# Reading a Charged, Greasy Surface: A Nanobody against a Ribbon-Helix-Helix Antitoxin

The surface considered here mixes two kinds of chemistry at close quarters. Acidic and basic side chains alternate along the target's chain, and leucines and phenylalanines sit between them. A charged binder residue may therefore find a partner and a repelling neighbor within the same small area, while a greasy one must find the oily patches between the charges. The problem is to match both patterns at once.

The target is the antitoxin component of a toxin-antitoxin system, a ribbon-helix-helix domain protein, and the chain shown may be one domain of it. The binder is a nanobody, which meets its target mainly through three loops, CDR1, CDR2 and CDR3. Everything below is computed, not measured: the structures are predicted, and each binding change reflects how a structure prediction model rated that variant's interface.

Target sequence: MEKKIKTGEKEVKMVSIKVTEDFLDKFDLSVRYEAGTVLEFDEERAQDVVGRGLAEYAEPELPQG

Starting nanobody: EVQLQASGGGLVQAGGSLRLSCAASGRTSSIDIMAWFRQAPGKEREFVTAIRWIDGSTSYTDSVKGRFTISRDNAKNTVYLEMNSLKPEDTAVYYCATELPSGSGLPLRDSGYDYWGQGTQVTVSS

This is the structural model for those sequences.
Amino acid sequence: MEKKIKTGEKEVKMVSIKVTEDFLDKFDLSVRYEAGTVLEFDEERAQDVVGRGLAEYAEPELPQG
Amino acid sequence: EVQLQASGGGLVQAGGSLRLSCAASGRTSSIDIMAWFRQAPGKEREFVTAIRWIDGSTSYTDSVKGRFTISRDNAKNTVYLEMNSLKPEDTAVYYCATELPSGSGLPLRDSGYDYWGQGTQVTVSS
């Protein structure tokens, strides 16, 4: 069964990203994301790491054109 | 601008301890992460440890876990690296670096850091 993240108390849109450069999670520095890893971030975090060149979107979530 | 000054390096015997310091000055209120890197002879500069300024959370590369401890003193704008149980392979020039505030990710490559201190040499003899 495909799972979309369901909010309990707030709406969170999750997007898939592919890590392009190793980085640590700033909310938990003990967590390391390695280049080549595909993971899901909420939209705001995804836009941040993609905009900084640490990751790229793994799925086309943005409208075409 | 942020200026960083690393100090505390030296020559120690294997099994010994050293404490490095990295003092920040300038626009220190913009610091989010302080990190230590090191560069051993013939090797690329590598991430060692980092601390988040606001909450003190930390990360360590596997080779130093349990031996190195990073800490901060917000009143002095200074970060410390306590190095215990030192090994010859810890021999390197140690650099501190800052990453300016960023959303949710901390780079591990040196190219992701904006300000760098001068290195301090740590030499561990066998």

Residues are numbered sequentially along each chain, not by an antibody scheme. Each mutant was built on the running best, which at first was the starting nanobody.

## CDR3 and CDR2, side by side

The first mutant carried P101I, in the early part of CDR3. What Pro101 touched was unknown, because the starting complex was not predicted with enough confidence to read contacts from it. Of the two, the running best and the P101I variant, the better predicted binder was neither; they came out about equal. Ile101 had no trustworthy placement either, so the model offered no contact to reason from. The starting nanobody remained the running best.

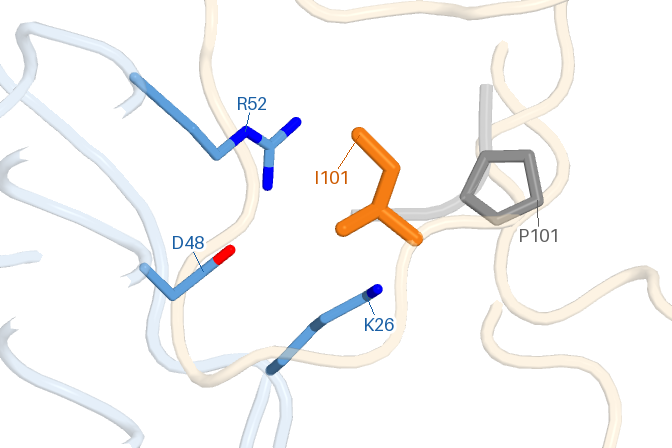
Close-up of P101I, with the old side chain in gray, the new one in orange and the target's Lys26, Asp48 and Arg52 in blue. Only one of the repeated predictions is pictured each time, with dashes for its possible hydrogen bonds; some don't hold up in repeat predictions, and the text doesn't count them.

S59D put an acid near the end of CDR2. The contacts of Ser59 could not be read in the starting model. Our model estimated that S59D left binding about unchanged. Asp59 was nonetheless placed against the target's Leu24, in a salt bridge with the target's Arg32. The opposite charges suit each other, but the contact came with no predicted gain, and the substitution was not kept.

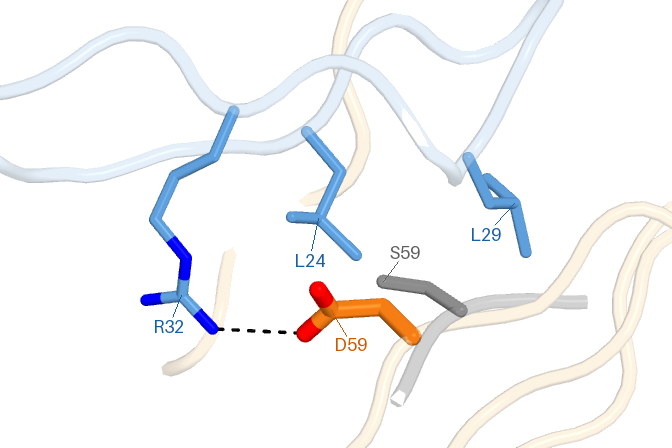
Close-up of S59D, with the target's Leu24, Leu29 and Arg32 drawn.

L108F exchanged one hydrophobic side chain for a larger, aromatic one in the later part of CDR3. Leu108 had no dependable contacts to report beforehand. Predicted binding change for L108F: none to speak of. Phe108 was not confidently placed, so the contacts do not explain the result, though both side chains are hydrophobic. Leu108 stayed.

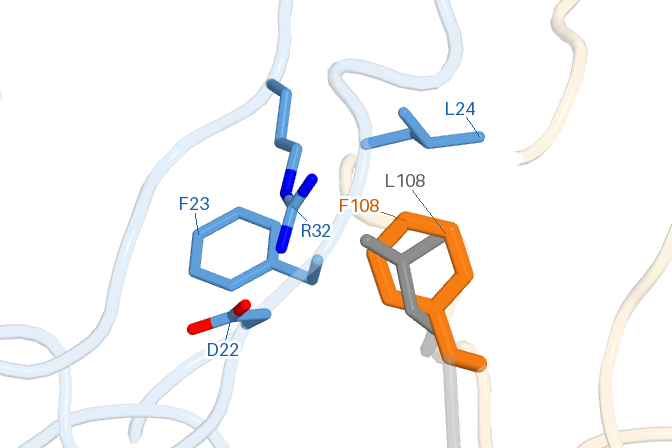
Close-up of L108F, with the target's Asp22, Phe23, Leu24 and Arg32 drawn.

S57N lengthened a polar side chain in CDR2. The partners of Ser57 were likewise unresolved. For the mutant carrying S57N, the predicted association with the target was roughly on par with the running best. The Asn57 side chain was modelled in a hydrogen bond to the backbone of the target's Leu29, and it also lay against that leucine. Such contacts look favorable on paper, yet no advantage was predicted, and Ser57 was retained.

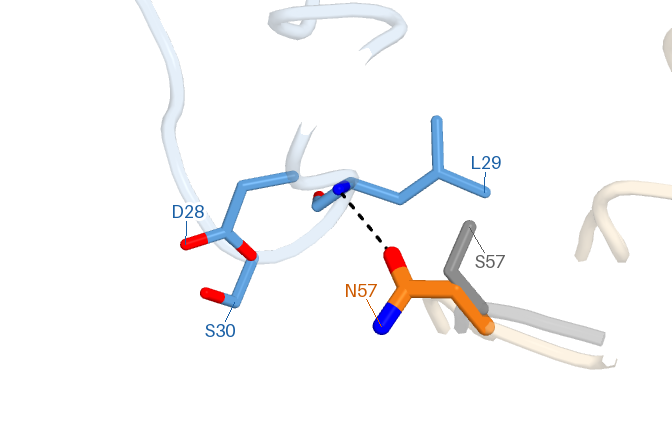
Close-up of S57N, with the target's Asp28, Leu29 and Ser30 drawn.

L108N returned to position 108 with a polar amide in place of the leucine, whose contacts were still unknown. Of the two, the running best and the L108N variant, the better predicted binder was the running best. Asn108 had no reliable placement, so no lost contact could be named; the change in polarity is a possible cause. The running best did not change.

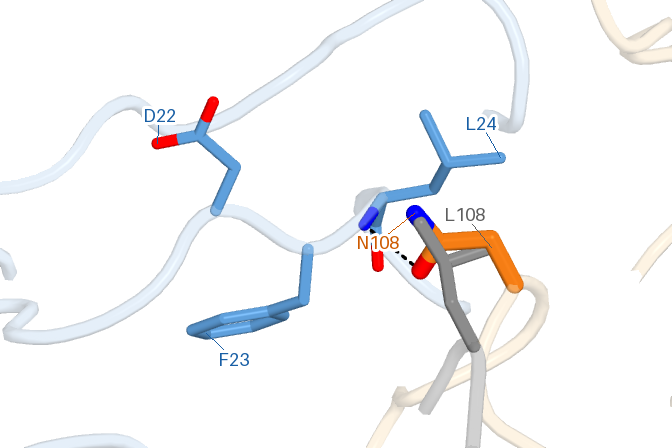
Close-up of L108N, the old binder laid onto the new pose, with the target's Asp22, Phe23 and Leu24 drawn.

## Along CDR3 and across to CDR1

P107M replaced a rigid proline, next to Leu108 in CDR3, with a long, flexible side chain. Pro107 had no contacts that could be trusted. Our model estimated that P107M made little difference to binding. Met107 was no better defined, which leaves the result unexplained. Pro107 was kept.

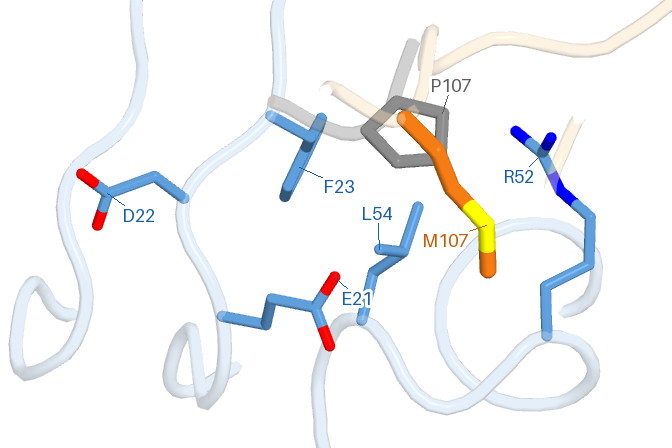
Close-up of P107M, with the target's Glu21, Asp22, Phe23, Arg52 and Leu54 drawn.

E99Q removed a negative charge at the start of CDR3 while keeping a side chain of similar size. The model gave no firm view of what Glu99 was doing. Predicted binding change for E99Q: about none. Gln99 was also left without a clear position, so the test said little about whether the charge mattered. Glu99 remained in the running best.

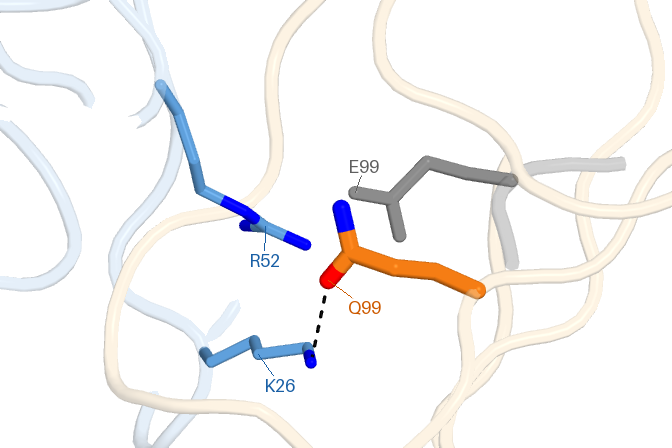
Close-up of E99Q, with the target's Lys26 and Arg52 drawn.

E99D kept the charge at that position and shortened the side chain. The starting point was the same, with the contacts of Glu99 unresolved. For the mutant carrying E99D, the association was predicted to be about on par with the running best. Asp99 could not be placed with confidence, and neither losing the charge nor shortening its reach had shifted the prediction in this background. The substitution was not carried forward.

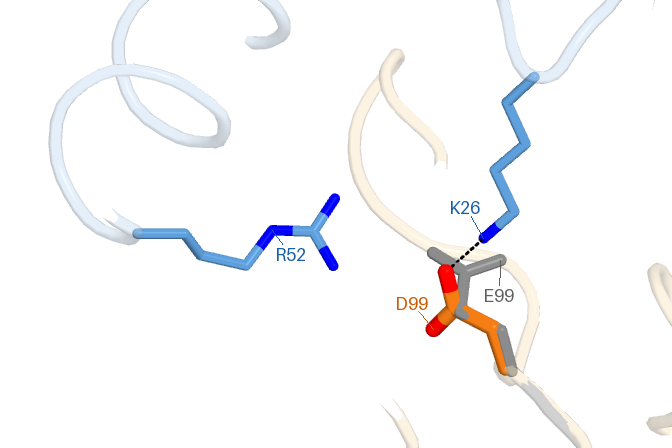
Close-up of E99D, the old binder laid onto the new pose, with the target's Lys26 and Arg52 drawn.

S102D introduced an acid further along CDR3, where the surroundings of Ser102 were undefined. Of the two, the running best and the S102D variant, neither was predicted to be clearly better. The model did not settle on a position for Asp102, so there was no evidence that the new charge had found a partner. Ser102 stayed.

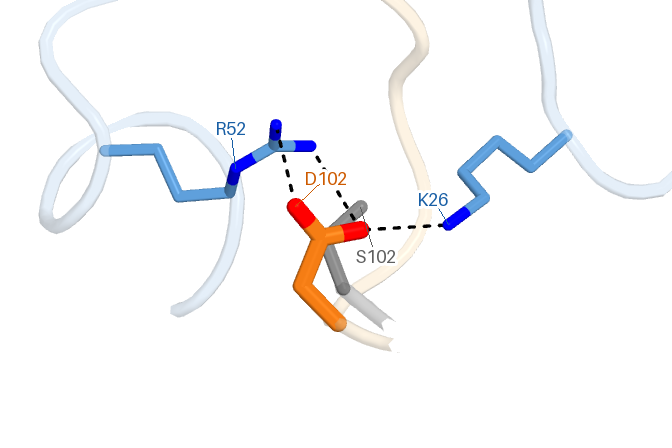
Close-up of S102D, with the target's Lys26 and Arg52 drawn.

D32Y moved to CDR1, replacing an acid with a large aromatic side chain. Asp32 had no contact that could be read with confidence. Our model estimated that D32Y left binding much as it was. Tyr32 was equally uncertain in position, and the contacts gave no reason for the result. The running best was still the starting nanobody.

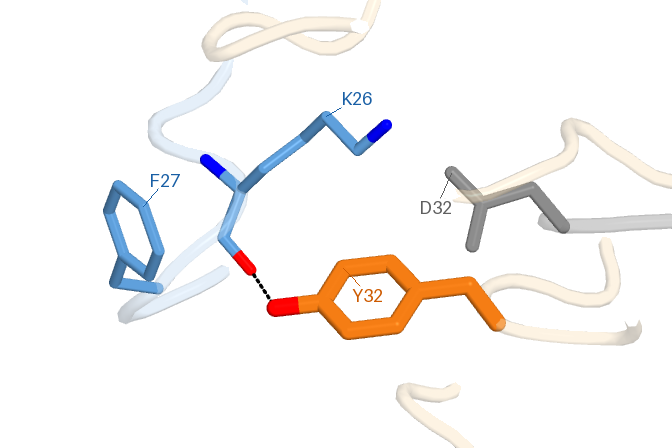
Close-up of D32Y, with the target's Lys26 and Phe27 drawn.

## The middle of CDR3

S104N placed an amide in the middle of CDR3. Ser104 had no resolved partners. Predicted binding change for S104N: about none. The new residue did appear in a defined place: its backbone hydrogen-bonded with the backbone of the target's Lys26 and also to the target's Asp48, and it lay against the target's Phe27 and Arg45. These contacts do not explain why no gain was predicted. Ser104 was kept.

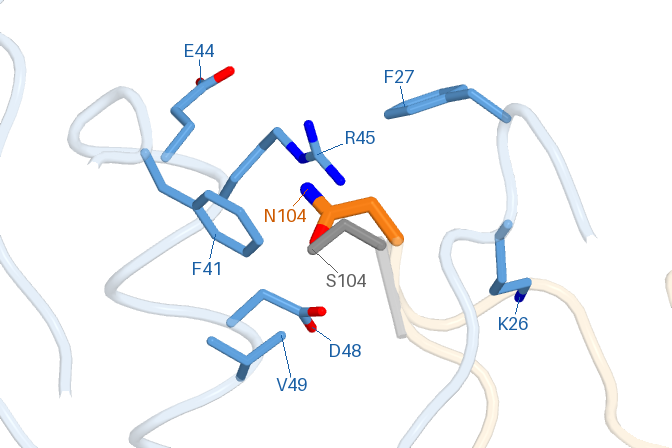
Close-up of S104N, with the target's Lys26, Phe27, Phe41, Glu44, Arg45, Asp48 and Val49 drawn.

G105D gave the neighboring position, a glycine with no side chain, a short acidic one. The contacts of Gly105 were unknown. For the mutant carrying G105D, the association with the target was predicted to be strongly favored over the running best. Asp105 now formed a salt bridge with the target's Arg45, and its side chain hydrogen-bonded to the backbone of the target's Lys26. It also lay against Phe23, Lys26 and Val49 of the target, and its own backbone hydrogen-bonded to the target's Arg52. The target's Asp25 and Asp48 were close enough to repel it, so the likely reason for the gain is that attraction to Arg45 outweighed that cost. G105D was carried forward as the new running best.

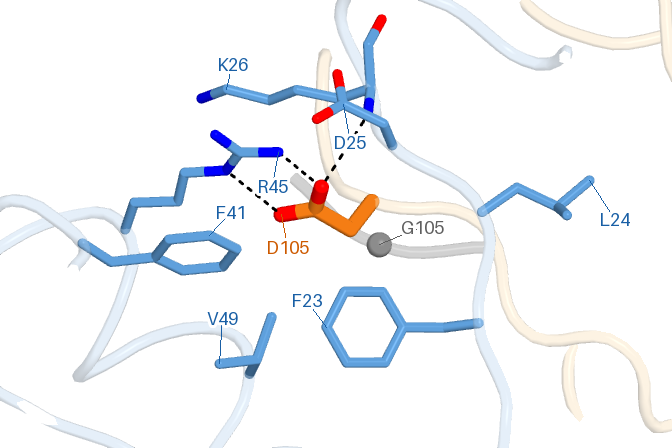
Close-up of G105D, with the target's Phe23, Leu24, Asp25, Lys26, Phe41, Arg45 and Val49 drawn.

## CDR2 and CDR3 around Leu24 and Leu29

R52Y changed a CDR2 residue that could now be seen at work. The binder's Arg52 made a side-chain hydrogen bond to the backbone of the target's Lys26 and lay against the target's Leu29. Of the two, the running best and the R52Y variant, the better predicted binder was the running best. Tyr52 still covered Leu29, and the binder's Phe47 gained contact with the target's Leu24, but the hydrogen bond to Lys26 was gone. Its loss is the likeliest reason for the decline. The binder's Arg52 was kept.

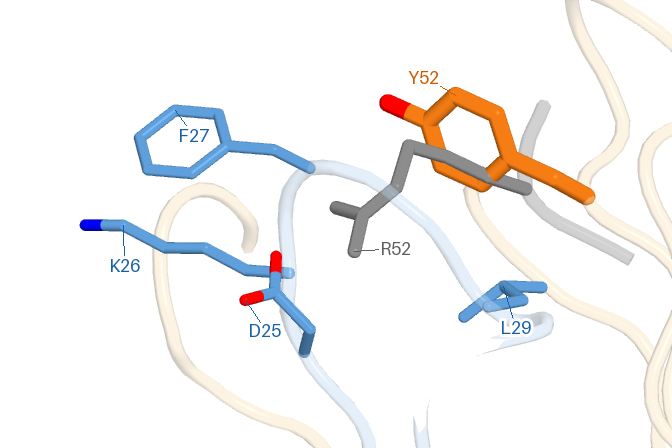
Close-up of R52Y, with the target's Asp25, Lys26, Phe27 and Leu29 drawn.

L108N was then tried again, this time on the background carrying G105D. Leu108 was now seen against the target's Asp22, Phe23, Leu24 and Arg32. Our model estimated that L108N greatly diminished binding. Asn108 had no confident placement, and the contacts made by the leucine could no longer be relied on. A polar amide is probably a poor substitute for a hydrophobic side chain beside Phe23 and Leu24. Leu108 stayed.

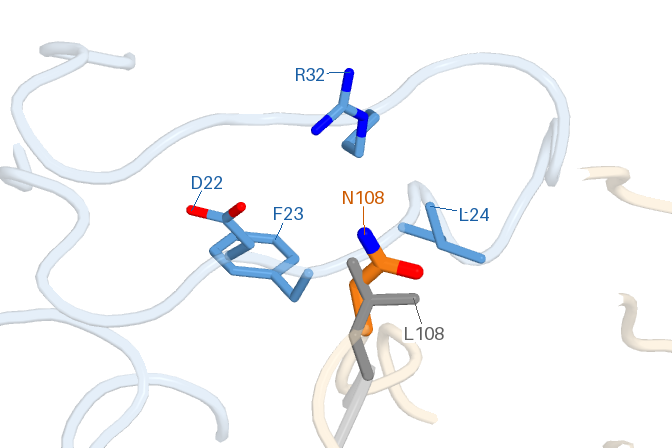
Close-up of L108N in the G105D background, with the target's Asp22, Phe23, Leu24 and Arg32 drawn.

## The two arms of CDR3

S104R put a long, positively charged side chain beside Asp105. Ser104 had made only marginal contact with the target's Lys26, Asp48 and Arg52. Predicted binding change for S104R: an increase. Arg104 formed a salt bridge with the target's Asp48, and it lay against the target's Arg52 despite their like charges. The binder's Glu99 also gained a salt bridge with that Arg52, while Ser59 lost its contact with Leu24. The new opposite-charge pairing is the likely source of the gain. S104R joined G105D in the running best.

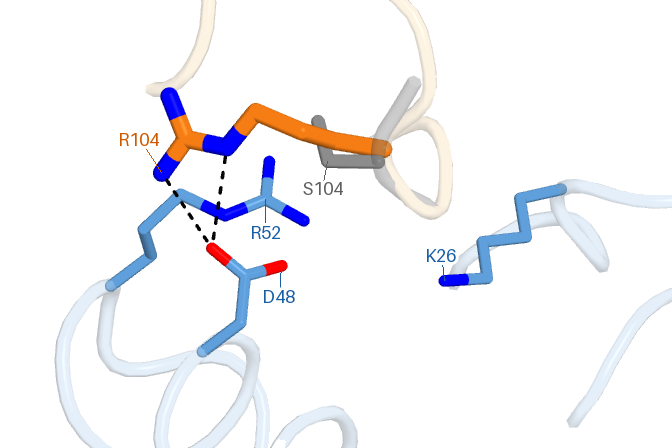
Close-up of S104R, with the target's Lys26, Asp48 and Arg52 drawn.

L100P replaced a flexible hydrophobic residue with a rigid one in the early arm of CDR3. Leu100 had no steady contact with the target. For the mutant carrying L100P, the predicted association was about on par with the running best. Pro100 had no steady contact either, which fits the result. Elsewhere, Ser59 regained Leu24 and Arg104 gained packing against Asp48, while Glu99 lost its salt bridge with the target's Arg52. Leu100 was kept.

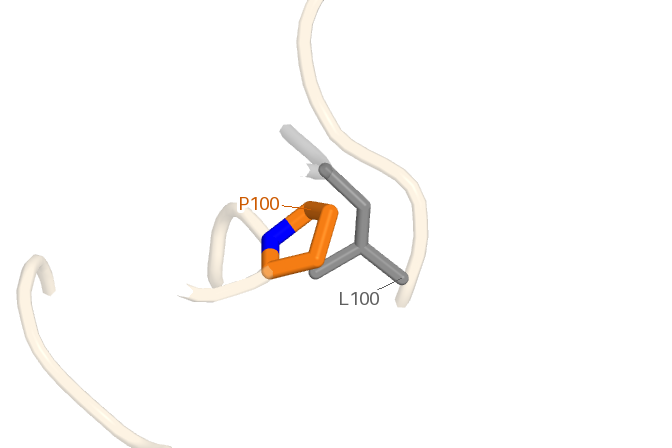
Close-up of L100P, with no target residue close enough to be drawn.

P107L tested a flexible hydrophobic side chain in the later arm. Pro107 now rested against the target's Leu54. Of the two, the running best and the P107L variant, the better predicted binder was the running best. Leu107 still touched Leu54, and Gly103 gained a backbone hydrogen bond to the target's Lys26. The Glu99 salt bridge was lost, but L100P had lost it too without a clear penalty, so the contacts do not settle the cause. Pro107 stayed.

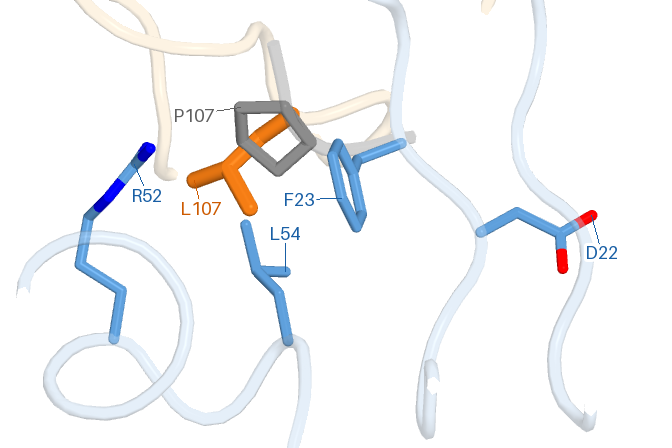
Close-up of P107L, with the target's Asp22, Phe23, Arg52 and Leu54 drawn.

L106G removed a whole side chain next to Asp105. Leu106 had lain against the target's Leu24 and Leu29, with a backbone-to-backbone hydrogen bond to Leu24. Our model estimated that L106G diminished binding. The backbone hydrogen bond survived and Ser59 gained contact with Leu24, but the packing of the leucine side chain was gone, as was Pro107's contact with Leu54. Lost hydrophobic contact is the probable reason. Leu106 was retained.

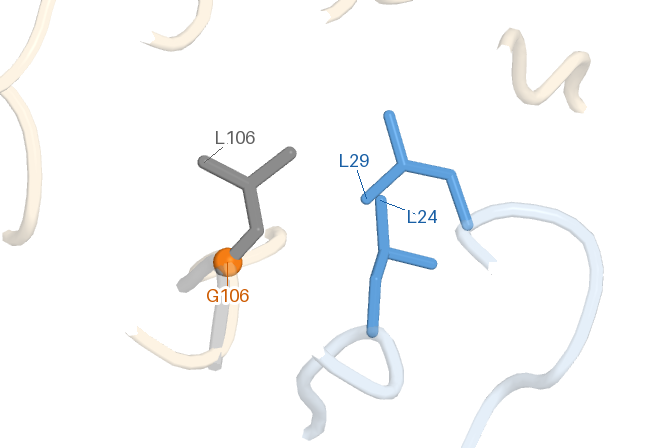
Close-up of L106G, with the target's Leu24 and Leu29 drawn.

## CDR1 beside Leu29

I33T exchanged a greasy CDR1 side chain for a smaller one bearing a hydroxyl. Ile33 had lain against the target's Leu29. Predicted binding change for I33T: an increase. Thr33 kept only slight contact with Leu29, while Ser57 in CDR2 now touched the target's Asp28 and Leu29 and made a side-chain hydrogen bond to the backbone of Leu29. The smaller residue may have let Ser57 come closer, though the model does not prove it. I33T was carried forward.

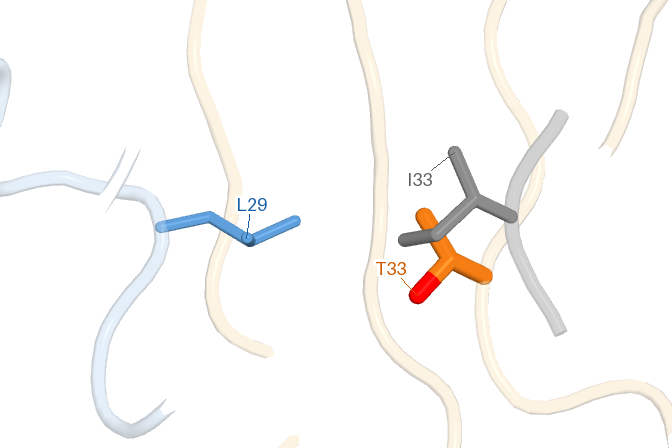
Close-up of I33T, with the target's Leu29 drawn.

The overall best design was therefore the nanobody carrying I33T + S104R + G105D, predicted to bind far better than the starting one, with a confidently modelled interface.

Best design: EVQLQASGGGLVQAGGSLRLSCAASGRTSSIDTMAWFRQAPGKEREFVTAIRWIDGSTSYTDSVKGRFTISRDNAKNTVYLEMNSLKPEDTAVYYCATELPSGRDLPLRDSGYDYWGQGTQVTVSS

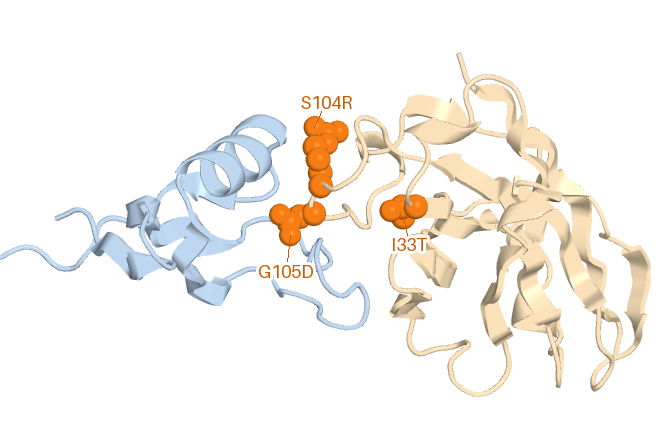
The whole final complex, with the target in pale blue, the binder in pale orange and the side chains that differ from the start as orange spheres.

## What this target wants from a binder

The predictions favor a CDR3 that places charge in its middle and hydrophobic side chains just after it. At position 105 they favor a short acid, which can pair with the target's Arg45 even with Asp25 and Asp48 nearby. At position 104 they favor a long, basic side chain that reaches Asp48. The amide tried there brought no gain, but it was tested before Asp105 was in place, so the comparison is not a clean one.

The next positions call for hydrophobic character. Leucine at 106 covers Leu24 and Leu29, and trimming it to glycine was predicted to hurt. Position 108 also favors leucine: asparagine was predicted to be worse in both backgrounds, while phenylalanine made little difference in the starting one. Proline is the safer choice at 107, since leucine was predicted to be worse in the improved background, although methionine had been neutral in the original.

In CDR2, the predictions favor arginine at 52, which combines packing on Leu29 with a hydrogen bond to the backbone of Lys26; tyrosine kept only the packing. Serine suffices at 57 and 59, where asparagine and aspartate respectively added modelled contacts but no predicted benefit. In CDR1, threonine at 33 is favored over isoleucine, a reminder that more hydrophobic contact is not always better.

Other positions are less certain. Glu99 can pair with the target's Arg52, but that salt bridge came and went without a consistent effect. Phe47, Thr58 and Arg109 also touch the target in the final model, the last through a salt bridge with Glu21, but none of them was varied. The neutral results at 32, 99, 101 and 102 came from the starting background, where contacts could not be read, so they are weak evidence that those positions are free to change.

The main things to avoid, on these predictions, are polar or missing side chains where CDR3 meets Leu24, and the loss of the arginine that holds the backbone of Lys26. A new salt bridge or hydrogen bond in a model is not, by itself, a reason to expect tighter binding.